# Designing a minibinder against a thioredoxin domain-containing protein

Our target is a thioredoxin domain-containing protein from unclassified Candidatus Omnitrophota.

Target sequence: MFAWAAAARRAPPVDLGPVPDFTLTDEAGRTVTRASLAGSVWIADFIFTRCAGQCPLMSSQMALLQRAFARVPGVQLVSFTVDPEHDAPPVLAAYAAHYKAQAGRWRFLTGSREAVWRLAREGFQLGVGEDGTAEEPITHSVRLVLVDRAGRIRGYYDATDAAAVQRLRGDVRRLLGPHP

Starting binder, our first baseline: DDDDDDDELIELIEILIEQLIKLIKRLIRMMREGKDEEKVIRIIKNIIQFIKLLIQIERAMRQ

Folding the sequences together gives this model.
């Protein structure tokens, strides 16, 4: 109990600033805004369906996270496409189905390229996409981003690092608290 | 019930492994083209470790 109990001490995740407002379209054609996600802790990533880099690994981690929180209210997953000119809602819907995404729990967002790229670079402070082309061979950003119920960024987690993803799972639970 | 949930997770894991193997094949092709060989090798190693984890989860569920 010693090391585990010590690790269970509450240390709030850092507040790294707000996700800016956005208005985007999900894989079902519905409008999604930052306000639509308020009240939920959510995990974000940036992918595209023709990715020749690590997007399949990132989406695999998101699929496992969805299952880990399947019975936990107040947790959502959000994938933003950085290739929205190709990734229209029907394309994202097929991608979502491939990873067994559950409607209402894991959303895939598209919109104007300018809106998504500004959100990634300026809002989430992620190096988008390297050239942002469908021919980009390796994704440079493999980070999952944790956002709290108030829309504040609370952490960045390397999807290729099992310990980081485990910390992400714990941090989600801390942000939900004992009464989620 | 629990058997149906396990079957769904097993199916998901098999899909993920298939996609990750396809990714490894693409990365090996990129390495032959000379792009950032050390970074690509590191990525491949990480993917392999994740596939091993997925296999362990699947094996545990089939018990």
């Amino acid at each position: 109990m010693f090391a585990w109990a010590a690790a269970a001490r509450r240390a709030p995740p850092v507040d790294l600033g707000p996700v800016p407002d956005f208005t985007l379209t999900d894989e079902a054609g519905r409008t999604v805004t930052r306000a639509s996600l308020a009240g939920s802790v959510w995990i974000a990533d940036f992918i595209f369906t023709r990715c020749a880099g690590q997007c399949p690994l990132m989406s695999s981690q998101m699929a496992l996270l969805q299952r880990a929180f399947a019975r936990v209210p107040g947790v959502q997953l959000v994938s933003f496409t950085v290739d929205p000119e190709h990734d229209a809602p029907p394309v994202l819907a097929a991608y979502a189905a491939h990873y067994k995404a559950q409607a209402g729990r894991w959303r895939f967002l598209t919109g104007s390229r300018e809106a998504v790229w500004r959100l990634a670079r300026e809002g989430f402070q992620l190096g988008v996409g390297e050239d942002g082309t469908a021919e980009e061979p390796i994704t440079h950003s493999v980070r999952l981003v944790l956002v709290d119920r108030a829309g504040r960024i609370r952490g960045y987690y390397d999807a290729t690092d099992a310990a980081a993803v485990q910390r992400l799972r714990g941090d989600v639970r801390r942000l939900l608290g004992p009464h989620p | 019930d629990d058997d149906d949930d396990d079957d769904e997770l097993i199916e998901l894991i098999e899909i993920l492994i298939e996609q990750l193997i396809k990714l490894i094949k693409r990365l090996i092709r990129m390495m032959r083209e000379g792009k950032d060989e050390e970074k690509v090798i590191r990525i491949i190693k990480n993917i392999i470790q994740f596939i091993k984890l997925l296999i362990q989860i699947e094996r545990a569920m089939r018990q």

Every structure and binding outcome here is computed from predicted complexes, not measured.

## Trial 1: E11D, Q19I, N46D

Our predicted verdict on binder mutations E11D, Q19I and N46D: a setback. In the baseline, E11 forms a salt bridge with target K100, Q19 hydrogen-bonds to target H98, and N46 rests against target T160. The variant has no reliable docked position, so we cannot tell which change matters.

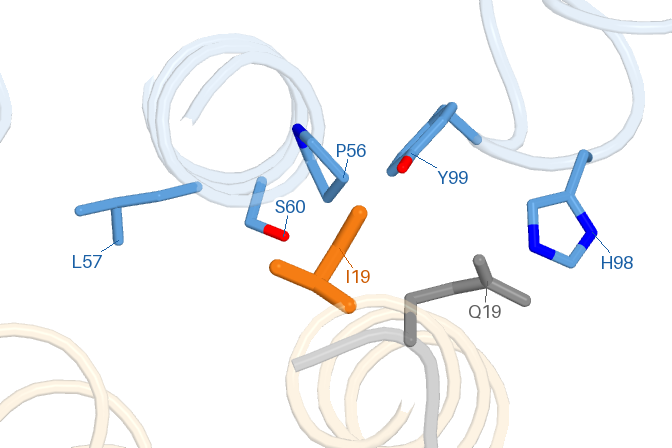
Q19I overlaid on the baseline pose, with the old side chain gray, the new one orange, and target residues including H98 and Y99 blue. These views use one predicted model apiece and draw its polar contacts as dashes; only those that persist from model to model count as bonds in the text.

## Trial 2: E11D, L12I, L54F

Under E11D, L12I and L54F, predicted binding is impaired. E11 normally pairs with target K100, L12 lies against target A63 and K100, and L54 meets target L64. Shorter reach, altered branching or extra bulk could each disturb that fit, but the new pose is uncertain.

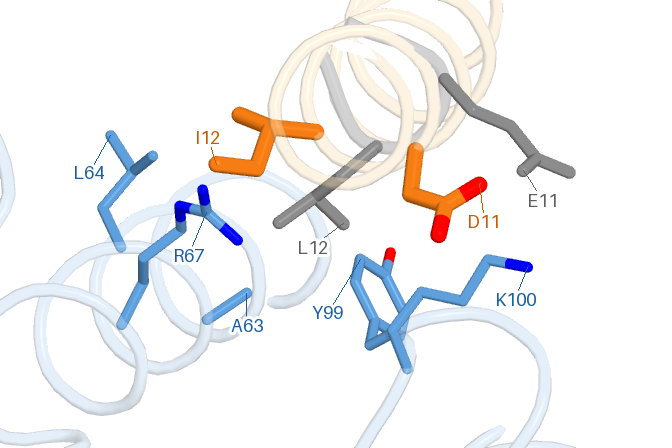
L12I and E11D overlaid on the baseline pose, near target A63, R67 and K100.

## Trial 3: L12A, K35R

With L12A and K35R, the binder likely ranks far below the baseline, and the prediction cannot place it reliably. K35 sits in a binder loop without lasting target contact. Suspicion therefore falls on alanine, which is probably too short to cover target A63 and K100.

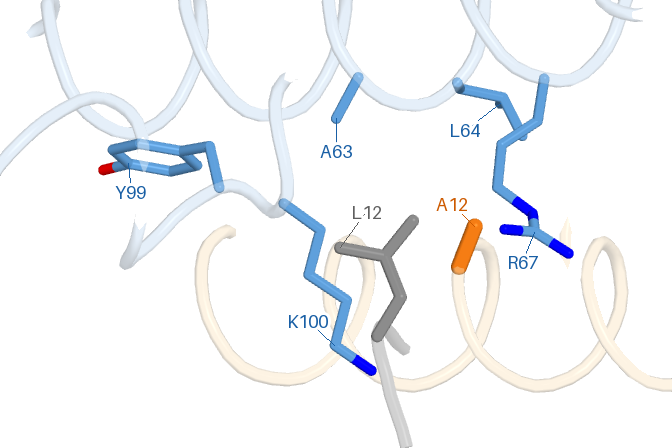
L12A beside target A63, R67 and K100.

## Trial 4: I15V, L16V, V40A

Once I15V, L16V and V40A are made, we expect a looser grip. On the binder's first helix, L16 nestles among target S60, L64 and Y99, while I15 grazes target H98 and K100. Binder V40 has no regular partner. Shortening L16 may leave a gap, though no dependable pose confirms it.

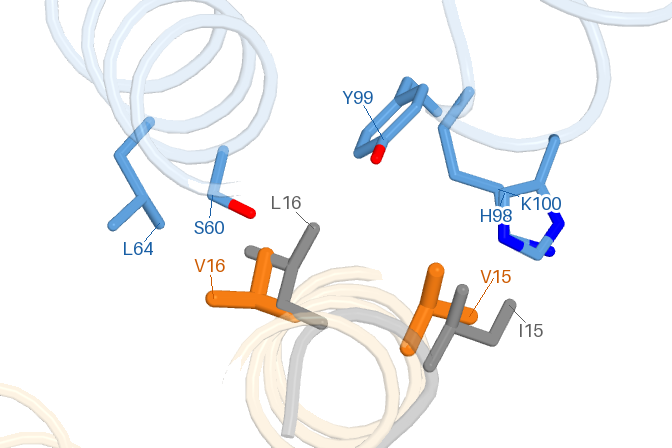
L16V and I15V near target S60, L64, Y99 and K100.

## Trial 5: E11D, F50Q

For E11D with F50Q, the computed result is a large setback. From the binder's second helix, F50 spreads across target L57, S60, Q61 and L64. Polar glutamine plausibly covers those leucines poorly. However, the docking is unresolved, and E11D could also weaken the pairing with target K100.

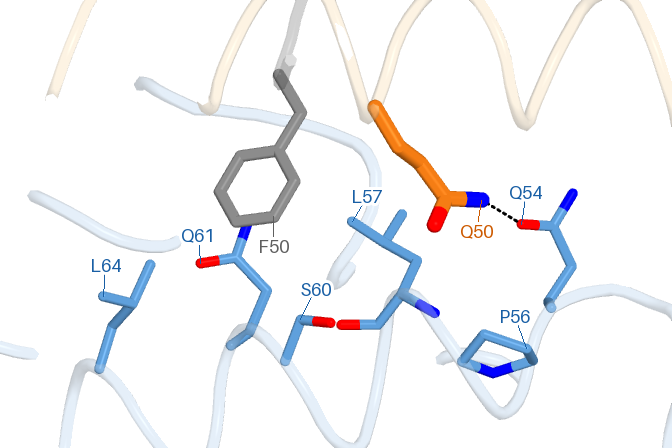
F50Q facing target L57, S60, Q61 and L64.

## Trial 6: L20T, F50L

Modelled binding under L20T and F50L is weaker. Both original side chains touch target L57, so shrinking them together may uncover that hydrophobic surface. Without a trustworthy pose this remains an inference, and we still keep the starting design.

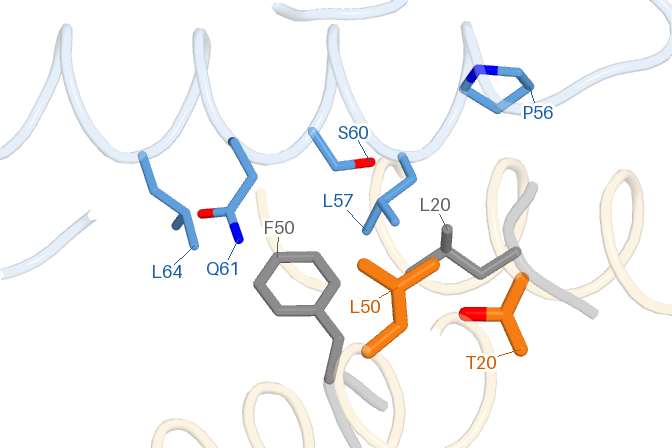
F50L and L20T overlaid on the baseline pose, near target L57, S60 and L64.

## Trial 7: L20N, D36K

With L20N and D36K, the binder is predicted to rank above the baseline. Binder position 20 trades packing against target L57 for a hydrogen bond to target S60, whose hydroxyl suits an amide partner. Binder E11 also stops packing against target K100.

Binder position 36 makes no consistent contact before or after, so the hydrogen bond is the likelier explanation, although the charge reversal could contribute. We carry both mutations forward.

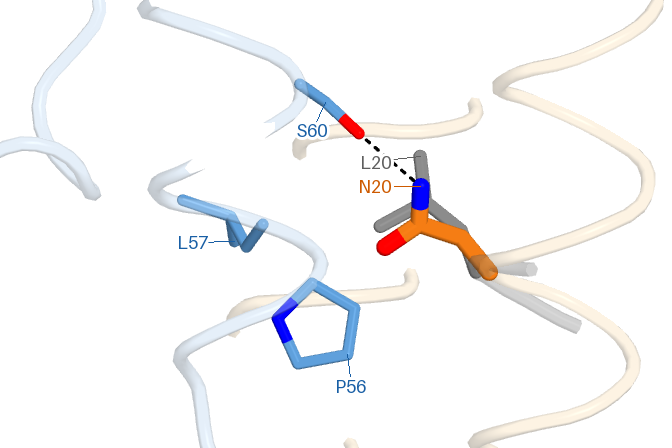
L20N beside target P56, L57 and S60.

## Trial 8: L12I, L53I

Make L12I and L53I, and the expected grip is much looser, with no convincing bound arrangement. Binder L53 has no stable target contact, whereas L12 meets target A63 and K100. Isoleucine branches closer to the backbone than leucine, so shape may matter here as well as hydrophobicity.

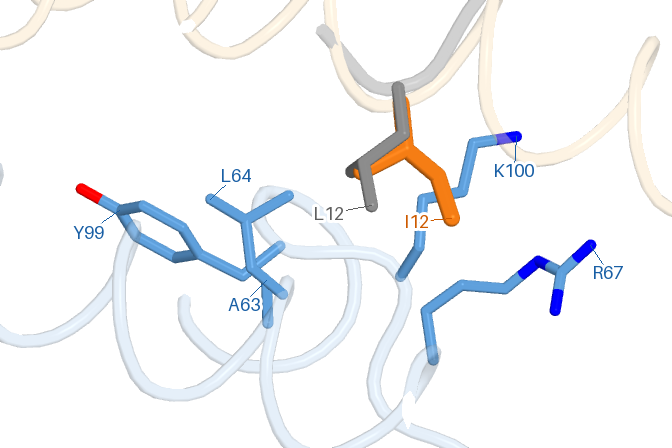
L12I near target A63, R67 and K100.

## Trial 9: L9N, L12F, Q19W

Taken together, L9N, L12F and Q19W are a predicted setback. We remove the leucine lying along target R67, put a ring beside target A63 and K100, and replace the glutamine bonded to target H98. Lost packing or crowding is plausible, but the placement is too uncertain to say.

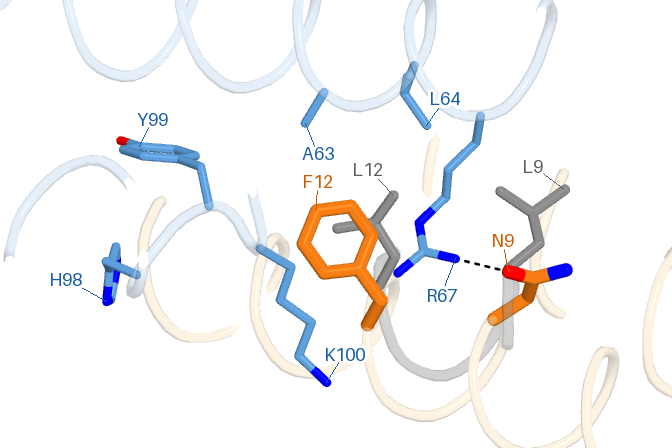
L12F and L9N near target A63, R67 and K100.

## Trial 10: L9K, N46V, L54I

Under L9K, N46V and L54I, computed binding is severely impaired, and no clear pose emerges. Lysine may repel target R67. Valine cannot reproduce the hydrogen bond that binder N46 makes to target Q54 in this baseline. Binder L54 only brushes target L64, making it a weaker suspect.

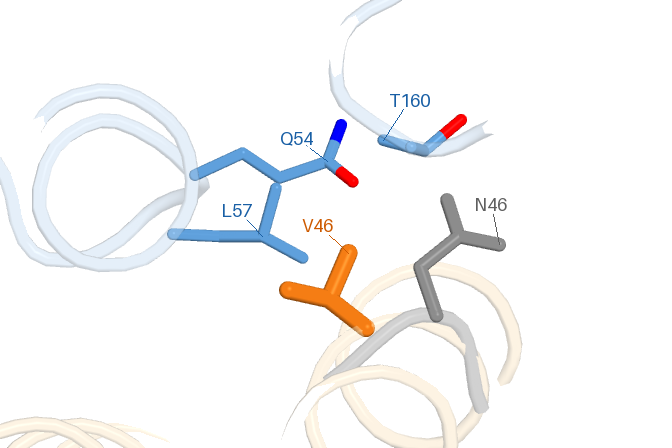
N46V overlaid on the baseline pose, beside target Q54, L57 and T160.

## Trial 11: Q19I, E58R

With Q19I and E58R, the prediction puts the binder far above the baseline. I19 gives up the hydrogen bond to target H98 and lies against both H98 and Y99, whose rings plausibly suit a nonpolar neighbour. Binder L16 gains contact with target A63, while E11 loses its salt bridge to target K100.

Binder position 58 stays out of steady contact, though an indirect effect is possible. Remember that Q19I also appears in trial 1, with different companions and another baseline: a losing combination does not condemn every member. We keep both mutations.

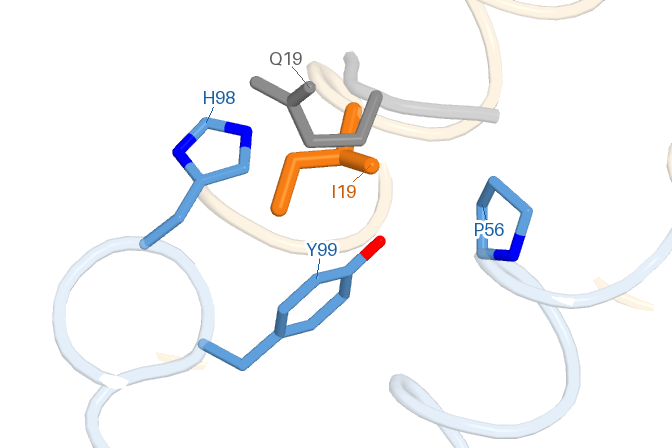
Q19I beside target P56, H98 and Y99.

## Trial 12: L9R, I19L, L27V

Once L9R, I19L and L27V are in, the modelled grip is far looser. R9 only skims target R67, perhaps through charge repulsion. L19 still meets target H98 and Y99, and V27 grazes target A52 as leucine does.

Binder D5 and E8 even gain salt bridges to target R67, and binder R26 gains contact with target A52. The contacts do not readily explain so large a loss.

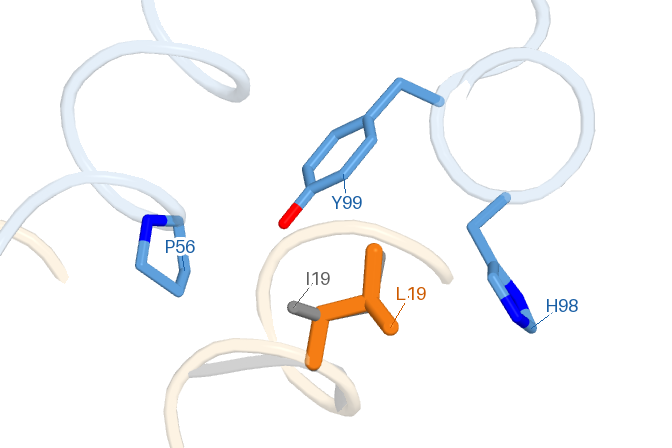
I19L beside target P56, H98 and Y99.

## Trial 13: N20Y, E37H

Our prediction for N20Y with E37H: a major setback, without a settled pose. E37H removes a negative charge near target E135, which in principle should help. The likelier culprit is tyrosine, which puts a bulky ring where a compact amide bonds to target S60.

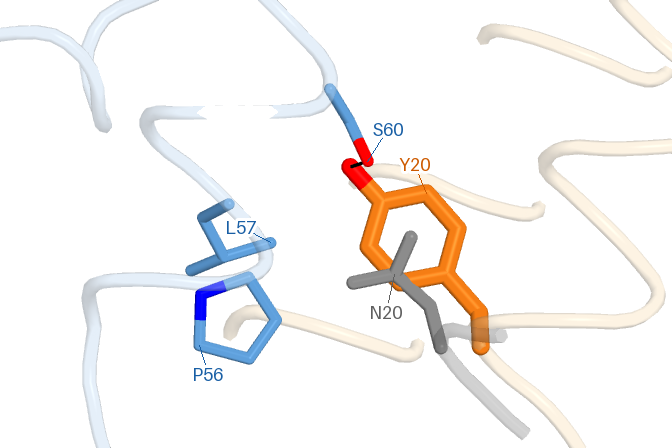
N20Y near target P56, L57 and S60.

## Trial 14: L23A, Q56E, I57Q

Predicted binding under L23A, Q56E and I57Q is improved. A23 keeps contact with target P56 but releases target A52, which binder R26 now reaches. Binder K36 also meets target T133.

A smaller side chain may let the helix settle differently. Binder positions 56 and 57 have no persistent target contacts either way, but we cannot exclude their influence. All three mutations join the baseline.

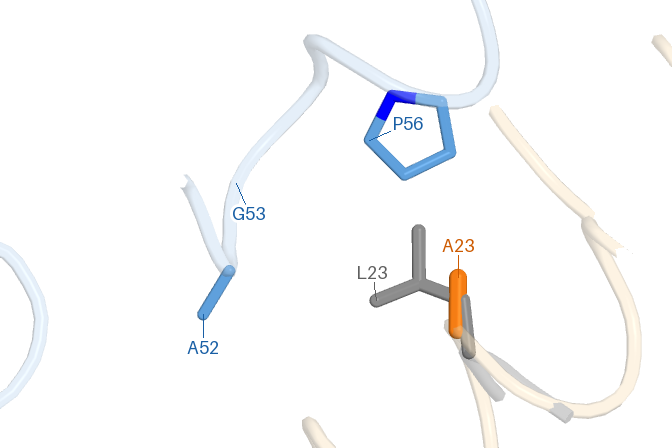
L23A near target A52, G53 and P56.

## Trial 15: N20T, F50W

With N20T and F50W, the binder likely falls far below the baseline. T20 loses the hydrogen bond and scarcely reaches target S60, while W50 keeps phenylalanine's neighbours. Binder L16, K36 and N46 lose their packing against target A63, T133 and T160, respectively. The missing bond, the larger ring or both may unsettle the interface.

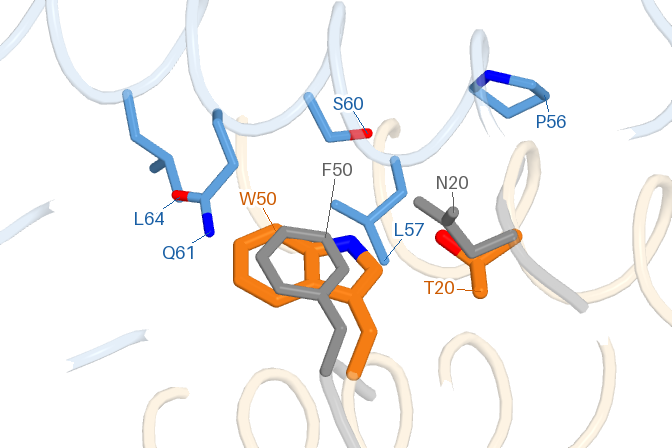
F50W and N20T around target L57, S60, Q61 and L64.

## Trial 16: D5E, N46D, L53W

After D5E, N46D and L53W, we expect about the same grip. E5 keeps the salt bridge to target R71 and now leans against it, but loses the backbone hydrogen bond with target R67. D46 retains target T160 but loses the bond to target Q54. W53 adds packing against target L64 and A162.

Elsewhere, binder L27 and I47 reach target G53, while K36 leaves target T133. Gains and losses may cancel, and the baseline stays.

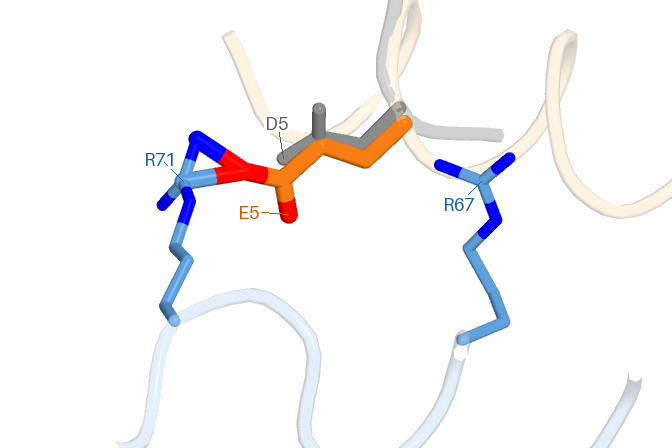
D5E beside target R67 and R71.

## Trial 17: D5E, I43L, F50R

For D5E, I43L and F50R, the predicted verdict is a large setback. E5 preserves its bonds with target R67 and R71, and L43 still meets target G53 and Q54. R50, however, retains only target L57. Binder N46 loses target Q54 and T160, and K36 loses target T133. Charged arginine on a partly hydrophobic patch is the likeliest cause, and we keep the baseline.

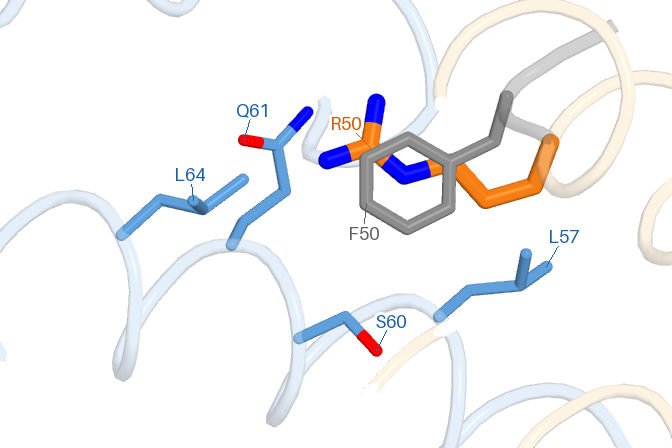
F50R facing target L57, S60, Q61 and L64.

## What the predictions favor

Our best design comes from trial 14 and is predicted to bind far better than the start. It carries Q19I, L20N, L23A, D36K, Q56E, I57Q and E58R.

Final sequence: DDDDDDDELIELIEILIEINIKAIKRLIRMMREGKKEEKVIRIIKNIIQFIKLLIEQRRAMRQ

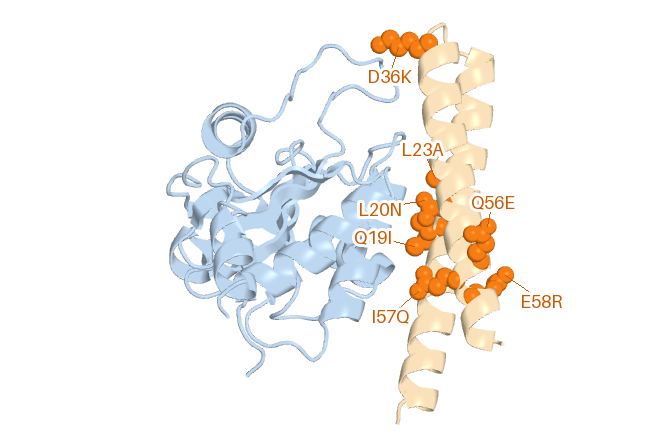
The final complex, with the target pale blue, the binder pale orange, and side chains that differ from the start as orange spheres.

So what does this target want? Every trial combines mutations, so our answers for individual positions are inferences.

The predictions favor a hydrophobic face on the binder's first helix: L9 along target R67, L12 against target A63 and K100, L16 against target L64 and Y99, and I19 against target H98 and Y99. Further along, they favor a compact amide at binder position 20 for target S60, and a small side chain at 23 against target P56.

On the second helix, they favor F50 across target L57, S60, Q61 and L64, supported by binder I43 and N46 near target Q54. At the edge, either acidic residue at binder position 5 can pair with target R71.

As for what to avoid, the predictions discourage polar or positive replacements for binder L9, reshaping L12, shortening L16, exchanging N20 for threonine or tyrosine, and replacing F50 with something smaller, larger or charged.